# Designing a minibinder for a Photobacterium monooxygenase

The target is antibiotic biosynthesis monooxygenase from Photobacterium.

Target sequence: MIYLLAEIKANSHCIEKAKALLESLIAPTHLEAGCESYKLFADQNEAGLFVMQEVWLSQAHLDAHLESAHFLNFLTTADEYKLFEYVKLRPMNLVG

Starting binder: SIEEEIEEIIEEVIEELKEEEEELSEEKVEDLERRLQSVLAGEGYSPEAARRFAEFIRKRGGRATKFILKFLAQNLLLRRR

Folding the sequences together gives this model.
């Protein structure tokens, strides 16, 4: 099991576009083999700060996700329109 | 640290992109792959880690921006054994 929190900060003038793009990943990602969880959260206090909560059966499944058409489209669009200030990937261990 | 060495390589590539197009030639992608592999060698990373980094860029026609390179660097470091 791969447990991952992806912290994603939208640039301040494009928060709604950034949110919509992140939302577009959810349905296609749930259809992927090995996707056990894929949920988008918005921080209650910091505008434009999102967290994608991800659980994958294996590293190979996560690798396949990163090569998927919907994820490549996400990266291309995010990059072309400069939607995000940063992404920080936080691998996690399940404690409880 | 390995993280600092990877970051230094990535920042050098980012600086080169400011002087050139947002696309790396195949020669530059191969050089980047070799440099990443050299840093990761013997550090408990899969031999595939540097190759997958380079293949991602190749699949995008060599397109490499600051955002993409930093994202890929974080993904590379996740593959720690």
């Amino acid at each position: 099991m791969i447990y991952l929190l992806a912290e994603i900060k939208a640039n301040s003038h494009c928060i709604e576009k950034a949110k919509a793009l992140l939302e577009s990943l959810i349905a296609p990602t749930h259809l992927e083999a090995g996707c056990e969880s894929y949920k988008l959260f918005a921080d209650q206090n910091e505008a434009g700060l999102f967290v994608m909560q991800e659980v994958w059966l294996s590293q190979a499944h996560l690798d396949a996700h990163l090569e998927s058409a919907h994820f490549l489209n996400f990266l291309t669009t995010a990059d072309e329109y400069k939607l995000f200030e940063y992404v920080k990937l936080r691998p996690m261990n399940l404690v409880g | 640290s390995i993280e600092e060495e990877i970051e230094e390589i990535i920042e050098e590539v980012i600086e080169e992109l400011k002087e050139e197009e947002e696309e790396l030639s195949e020669e530059k992608v191969e050089d980047l792959e070799r440099r990443l592999q050299s840093v990761l060698a013997g550090e408990g990373y899969s031999p595939e880690a540097a190759r997958r980094f380079a293949e991602f860029i190749r699949k995008r026609g060599g397109r490499a921006t600051k955002f993409i390179l930093k994202f890929l660097a974080q993904n590379l470091l996740l593959r720690r054994r």

Every structure and outcome here is a computed prediction, and nothing has been measured.

## Helix 4 and its neighbours

Q: What happens when binder Asn75, in helix 4, becomes leucine?

A: Asn75→Leu is predicted to stabilize the complex greatly. Asparagine only grazes target Leu66 and Leu89, whereas leucine nestles among target Leu66, Phe71, Leu75 and Leu89. This oily patch probably suits a hydrocarbon better than an amide that needs hydrogen-bond partners. The candidate becomes the parent sequence, the basis for further changes until one improves on it.

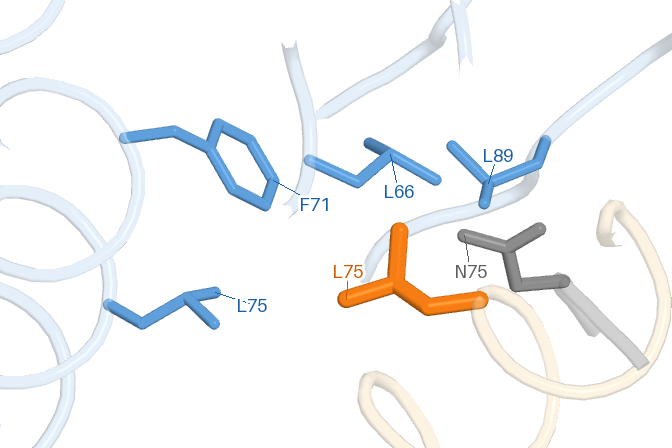
Asn75→Leu, with the old side chain gray, the new one orange, and target Leu66, Phe71, Leu75 and Leu89 blue. In every panel, a dashed line is a polar contact in that particular model; the text goes by what most predictions agree on, which may be fewer bonds.

Q: How does the binder fare with Arg60→Tyr in helix 3 and Phe67→Tyr in helix 4?

A: Computed binding goes down sharply. In the parent sequence, Arg60 forms a salt bridge with target Asp79, and Phe67 rests against target Phe84, Tyr86 and Val87. The candidate cannot be placed reliably on the target, so there are no new contacts to interpret.

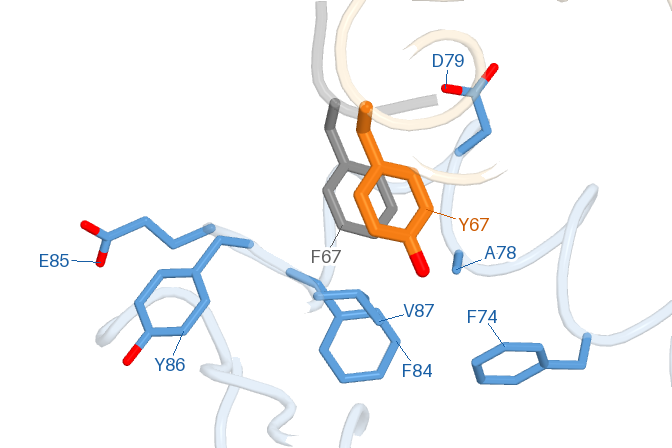
Phe67→Tyr near target Phe84, Tyr86 and Val87.

Q: What does Thr65→Lys do in the binder's strand 2?

A: It is predicted to weaken binding greatly. Threonine hydrogen-bonds to target Asp79; lysine does so through its backbone and gains no salt bridge. Binder Arg60 also loses its bridge to that aspartate. A short polar side chain seems to fit here better than a long charged one.

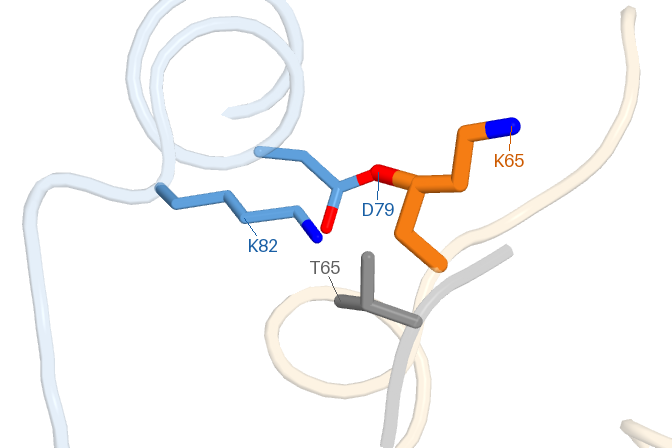
Thr65→Lys beside target Asp79 and Lys82.

Q: What if the binder takes Phe56→Leu in helix 3 and Leu72→Tyr in helix 4?

A: It is less likely to bind, by the model. Leu56 gives up phenylalanine's contact with target Leu75, while the larger Tyr72 now reaches that residue. The binder shifts, and its Phe67, Phe71 and Leu75 all lose aromatic partners, which may outweigh the gain.

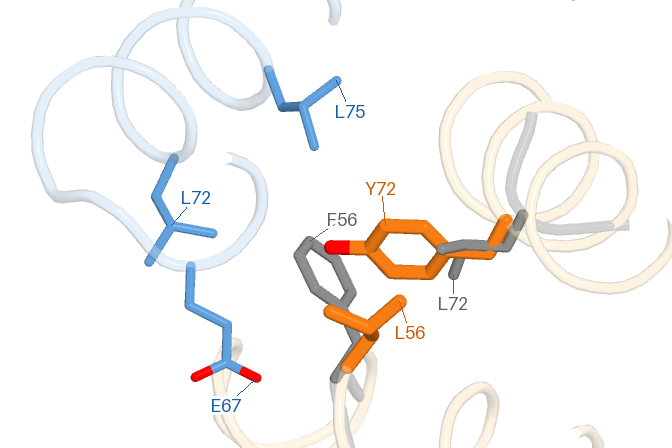
Phe56→Leu and Leu72→Tyr near target Glu67, Leu72 and Leu75, with the old binder overlaid on the new pose.

Q: How does Phe67→Leu in binder helix 4 affect the complex?

A: It is predicted to destabilize it. Leucine keeps contact with target Tyr86 but lets go of Phe84 and Val87. Being hydrophobic is apparently not enough, and the broad ring may be needed to span this surface.

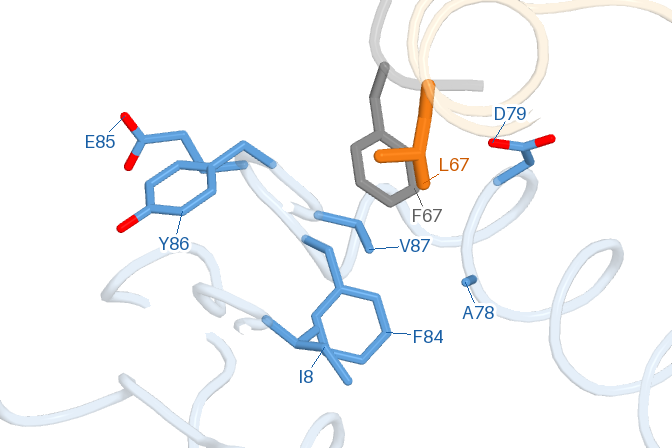
Phe67→Leu facing target Phe84, Tyr86 and Val87.

Q: What follows from Ala64→His in binder strand 2 and Arg79→Tyr in the loop after helix 4?

A: Computed binding goes down steeply. His64 loses alanine's faint touch on target Asp79. Tyr79 hydrogen-bonds to target Asp63, replacing arginine's contact with target Leu66 and salt bridge to Glu67. Losing that charge may matter, but the binder also moves, and neither change is tested alone.

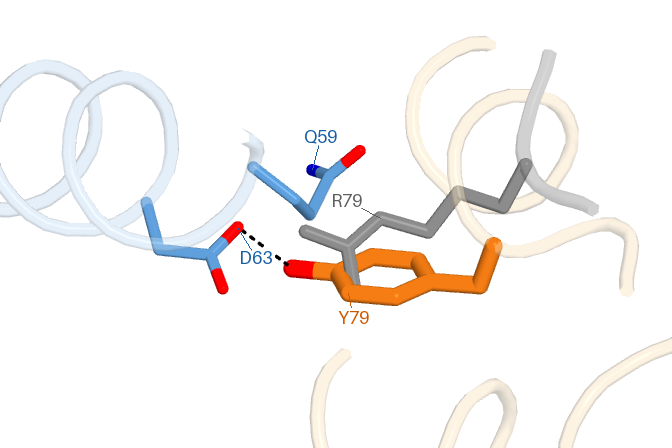
Arg79→Tyr near target Gln59 and Asp63, with the old binder overlaid on the new pose.

Q: What does the binder's Phe67→Tyr do by itself?

A: It is predicted to weaken binding. Tyrosine merely brushes target Phe84 and Glu85, instead of lying against Phe84, Tyr86 and Val87. Its hydroxyl may be too bulky or polar for the site. The setback is smaller than when Arg60→Tyr accompanies it, suggesting that change carries its own cost.

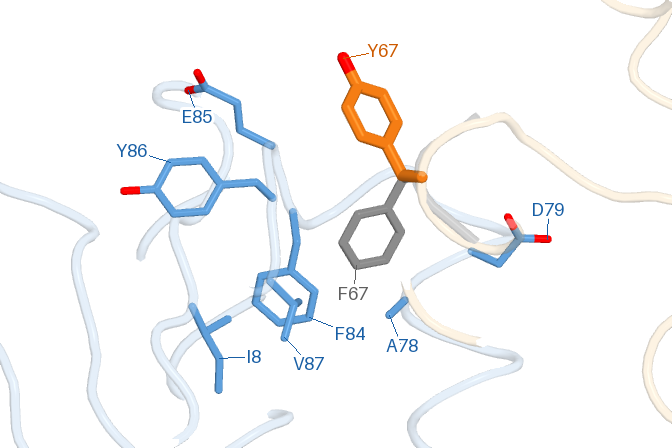
Phe67→Tyr beside target Phe84, Glu85, Tyr86 and Val87.

## The periphery and the hydrophobic centre

Q: How do Gly44→Asp in a binder loop and Lys70→Arg in helix 4 turn out?

A: Computed binding goes up. Neither position has a lasting contact with the target before or after, so the contacts do not explain the gain. Both changes join Asn75→Leu in the parent sequence.

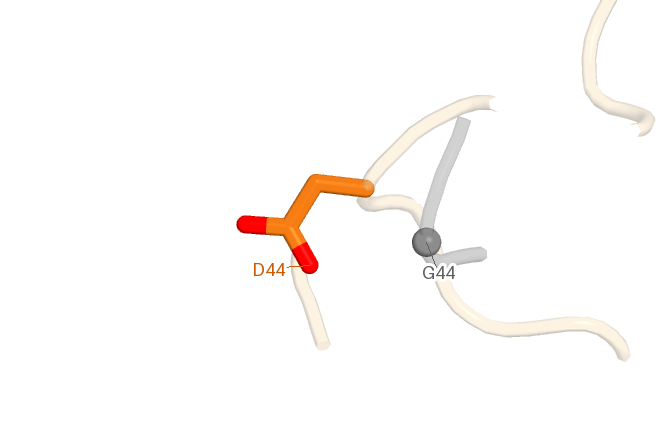
Gly44→Asp, with no target residue near enough to draw.

Q: What happens with Phe56→Leu and Phe71→Leu, in binder helices 3 and 4?

A: The pair is predicted to destabilize the complex severely. Leu56 no longer leans on target Leu75. Leu71 retains target Val87 and Leu89 but loses Phe74 and Leu75. The smaller side chains probably leave the target's helix poorly covered, though their separate costs are unknown.

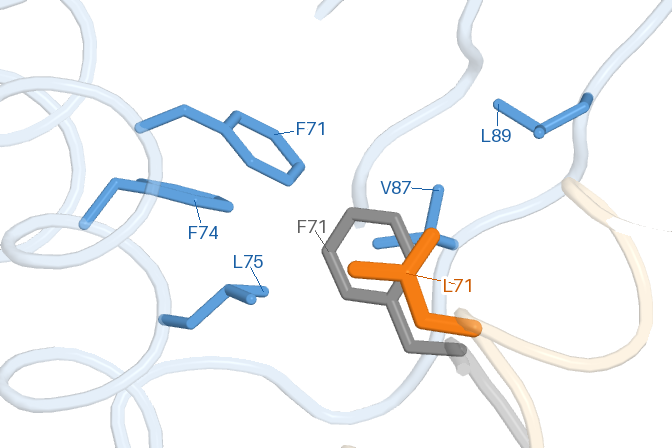
Phe71→Leu among target Phe74, Leu75, Val87 and Leu89.

Q: What about Lys28→Ala in binder helix 2 with Leu76→Ile in helix 4?

A: This candidate is far less likely to bind, by the model. Neither position engages the target in either version, yet the binder shifts, and its Phe56 and Ile68 leave target Leu75. An indirect effect on the binder's own helix packing is possible.

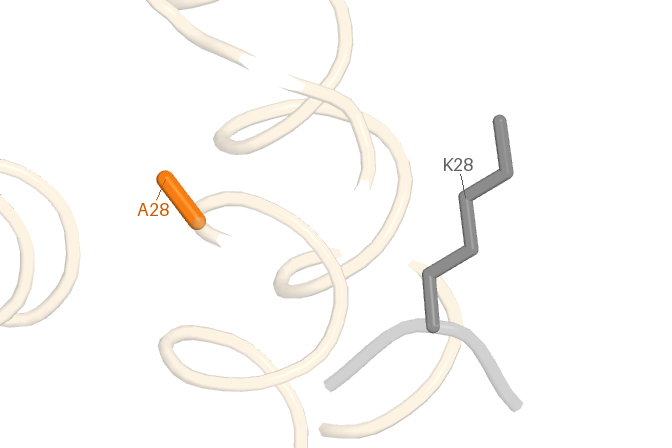
Lys28→Ala, with the old binder overlaid on the new pose and no target residue nearby.

Q: Where do Glu22→Gly and Ala64→Pro, in binder strands 1 and 2, lead?

A: They are predicted to weaken binding greatly. Glycine removes a salt bridge to target Lys82, and proline loses alanine's light contact with target Asp79. Both residues often unsettle strands, so the backbone may suffer too.

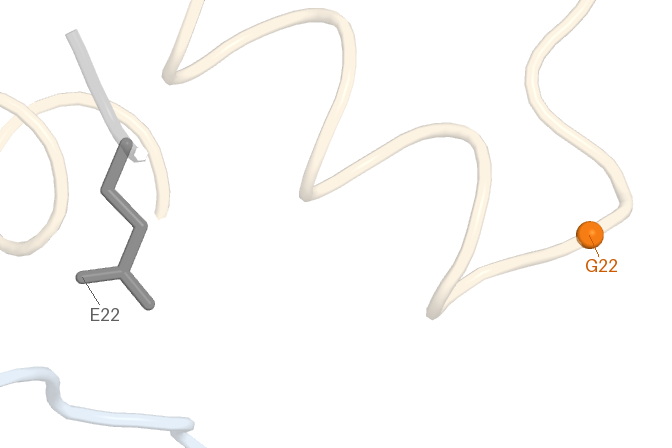
Glu22→Gly, with the old binder overlaid on the new pose and no target residue in range.

Q: How does binder helix 4 respond to Phe67→Ala with Leu75→Ile?

A: Computed binding goes down markedly. Alanine only skims the stretch from target Phe84 to Tyr86. Isoleucine keeps target Phe71 but loses Leu66, Leu75 and Leu89, perhaps because it branches closer to the backbone than leucine does. Either loss could contribute.

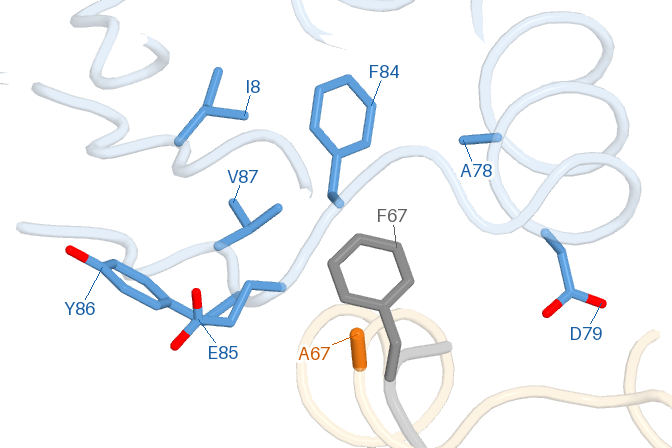
Phe67→Ala opposite target Phe84, Glu85 and Tyr86.

Q: What is the effect of Glu22→Lys in binder strand 1 with Phe71→Ile in helix 4?

A: Together they are predicted to destabilize the complex strongly. Reversing the charge ends the salt bridge to target Lys82. Isoleucine holds only target Val87, where phenylalanine also reaches Phe74, Leu75 and Leu89, so the hydrophobic centre is probably underfilled.

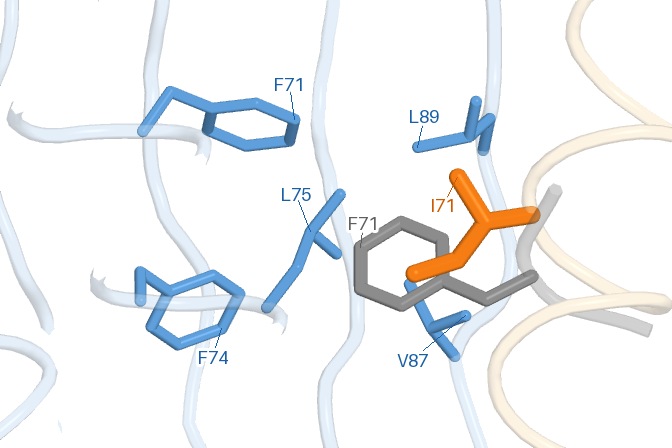
Phe71→Ile among target Phe74, Leu75, Val87 and Leu89.

## The acidic rim and the target's strand

Q: What comes of Arg60→Ser in binder helix 3 and Ala64→Tyr in strand 2?

A: By the model, the candidate is much less likely to bind. Serine forfeits arginine's salt bridge to target Asp79 and scarcely reaches Thr76. Tyrosine, despite its size, grazes target Asp79 just as alanine does, apparently offering nothing in return.

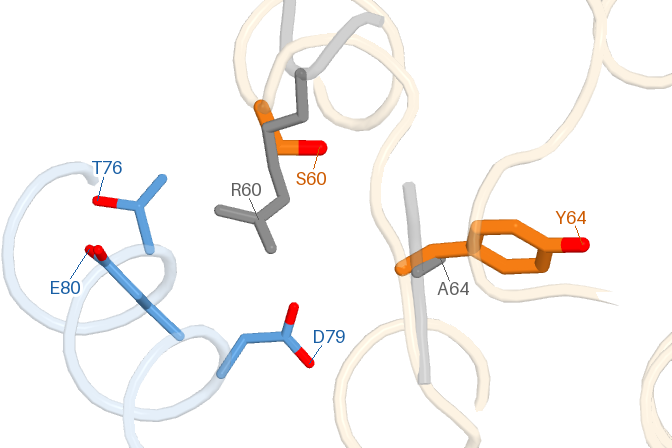
Arg60→Ser and Ala64→Tyr near target Thr76, Asp79 and Glu80.

Q: What if binder helix 4 carries Ile68→Asp and Phe71→Met?

A: Computed binding goes down sharply. Isoleucine sits against target Leu75 and Asp79; aspartate hardly meets the former and may repel the latter, which also loses its bonds to binder Arg60 and Thr65. Methionine keeps target Leu75 and Val87 and adds Phe71, but misses Phe74 and Leu89. The two effects cannot be separated.

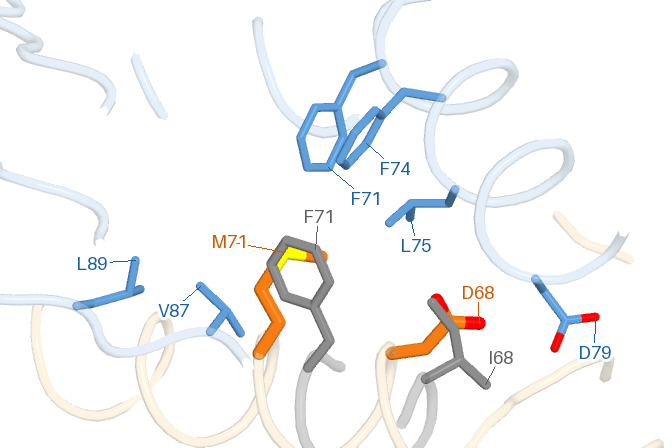
Ile68→Asp and Phe71→Met near target Phe71, Leu75, Asp79 and Val87.

Q: How does Gln74→Ile in binder helix 4 fare?

A: It is predicted to weaken binding severely. Glutamine hydrogen-bonds to the backbone of target Val87 and Leu89, which isoleucine's side chain cannot do. No dependable bound arrangement emerges, suggesting that these bonds help position the helix along the target's strand.

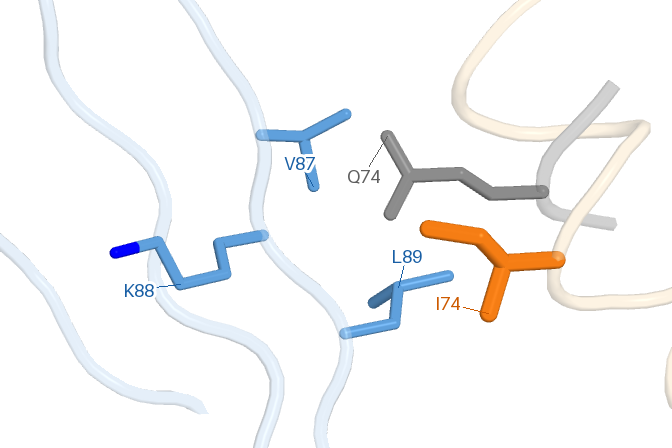
Gln74→Ile beside target Val87, Lys88 and Leu89.

Q: What results from Glu43→Lys in a binder loop and Lys59→Ser in helix 3?

A: They are predicted to strengthen binding. Neither position holds onto the target before or after. Binder Arg60, however, gains contact with target Thr76 and a salt bridge to Glu80, while binder Glu48 comes near the like-charged target Glu67. The arginine's new contacts may explain the gain, but neither change can be credited alone. Both are kept.

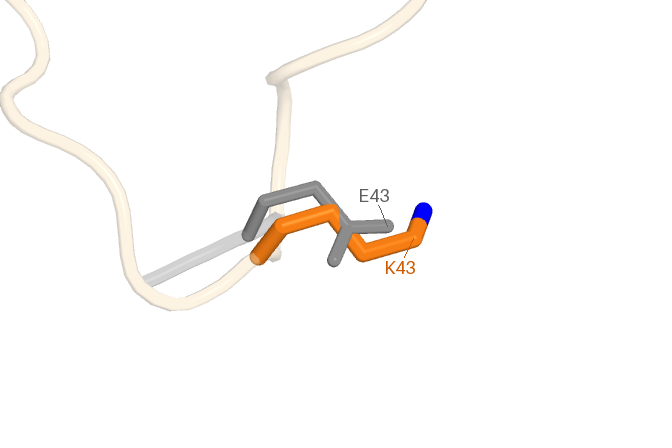
Glu43→Lys, with no target residue near enough to draw.

## The whole interface

The best design combines Asn75→Leu, Gly44→Asp, Lys70→Arg, Glu43→Lys and Lys59→Ser. By the model, it is far more likely to bind than the starting binder.

Final sequence: SIEEEIEEIIEEVIEELKEEEEELSEEKVEDLERRLQSVLAGKDYSPEAARRFAEFIRSRGGRATKFILRFLAQLLLLRRR

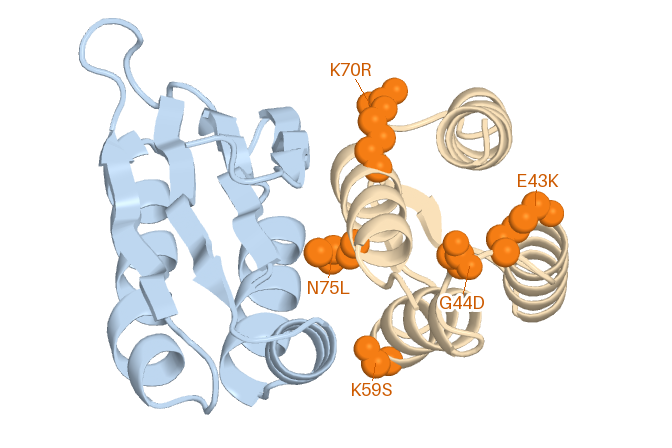
The final complex, with the target pale blue, the binder pale orange and side chains that differ from the start as orange spheres.

The predictions favor a closely fitted hydrophobic face on binder helix 4. Leucine at 75 fills the patch around target Leu66 and Leu89, phenylalanine at 71 spans target Phe74 and Val87, and phenylalanine at 67 covers target Phe84 to Val87. Binder Phe56 and Ile68 add cover over target Leu75.

Around that centre, they favor specific polar partners on the binder: Gln74 for the target's strand backbone, Thr65 for target Asp79, and arginines at 52, 60 and 79 for the acidic rim, including target Glu67 and Glu80.

The clearest things to avoid, each predicted from a single change, are asparagine at binder position 75, leucine or tyrosine at 67, lysine at 65 and isoleucine at 74. Paired changes argue less directly against shrinking binder Phe56 or Phe71, putting an acid at 68, removing the charges at 22, 60 or 79, and introducing glycine or proline into the binder's strands.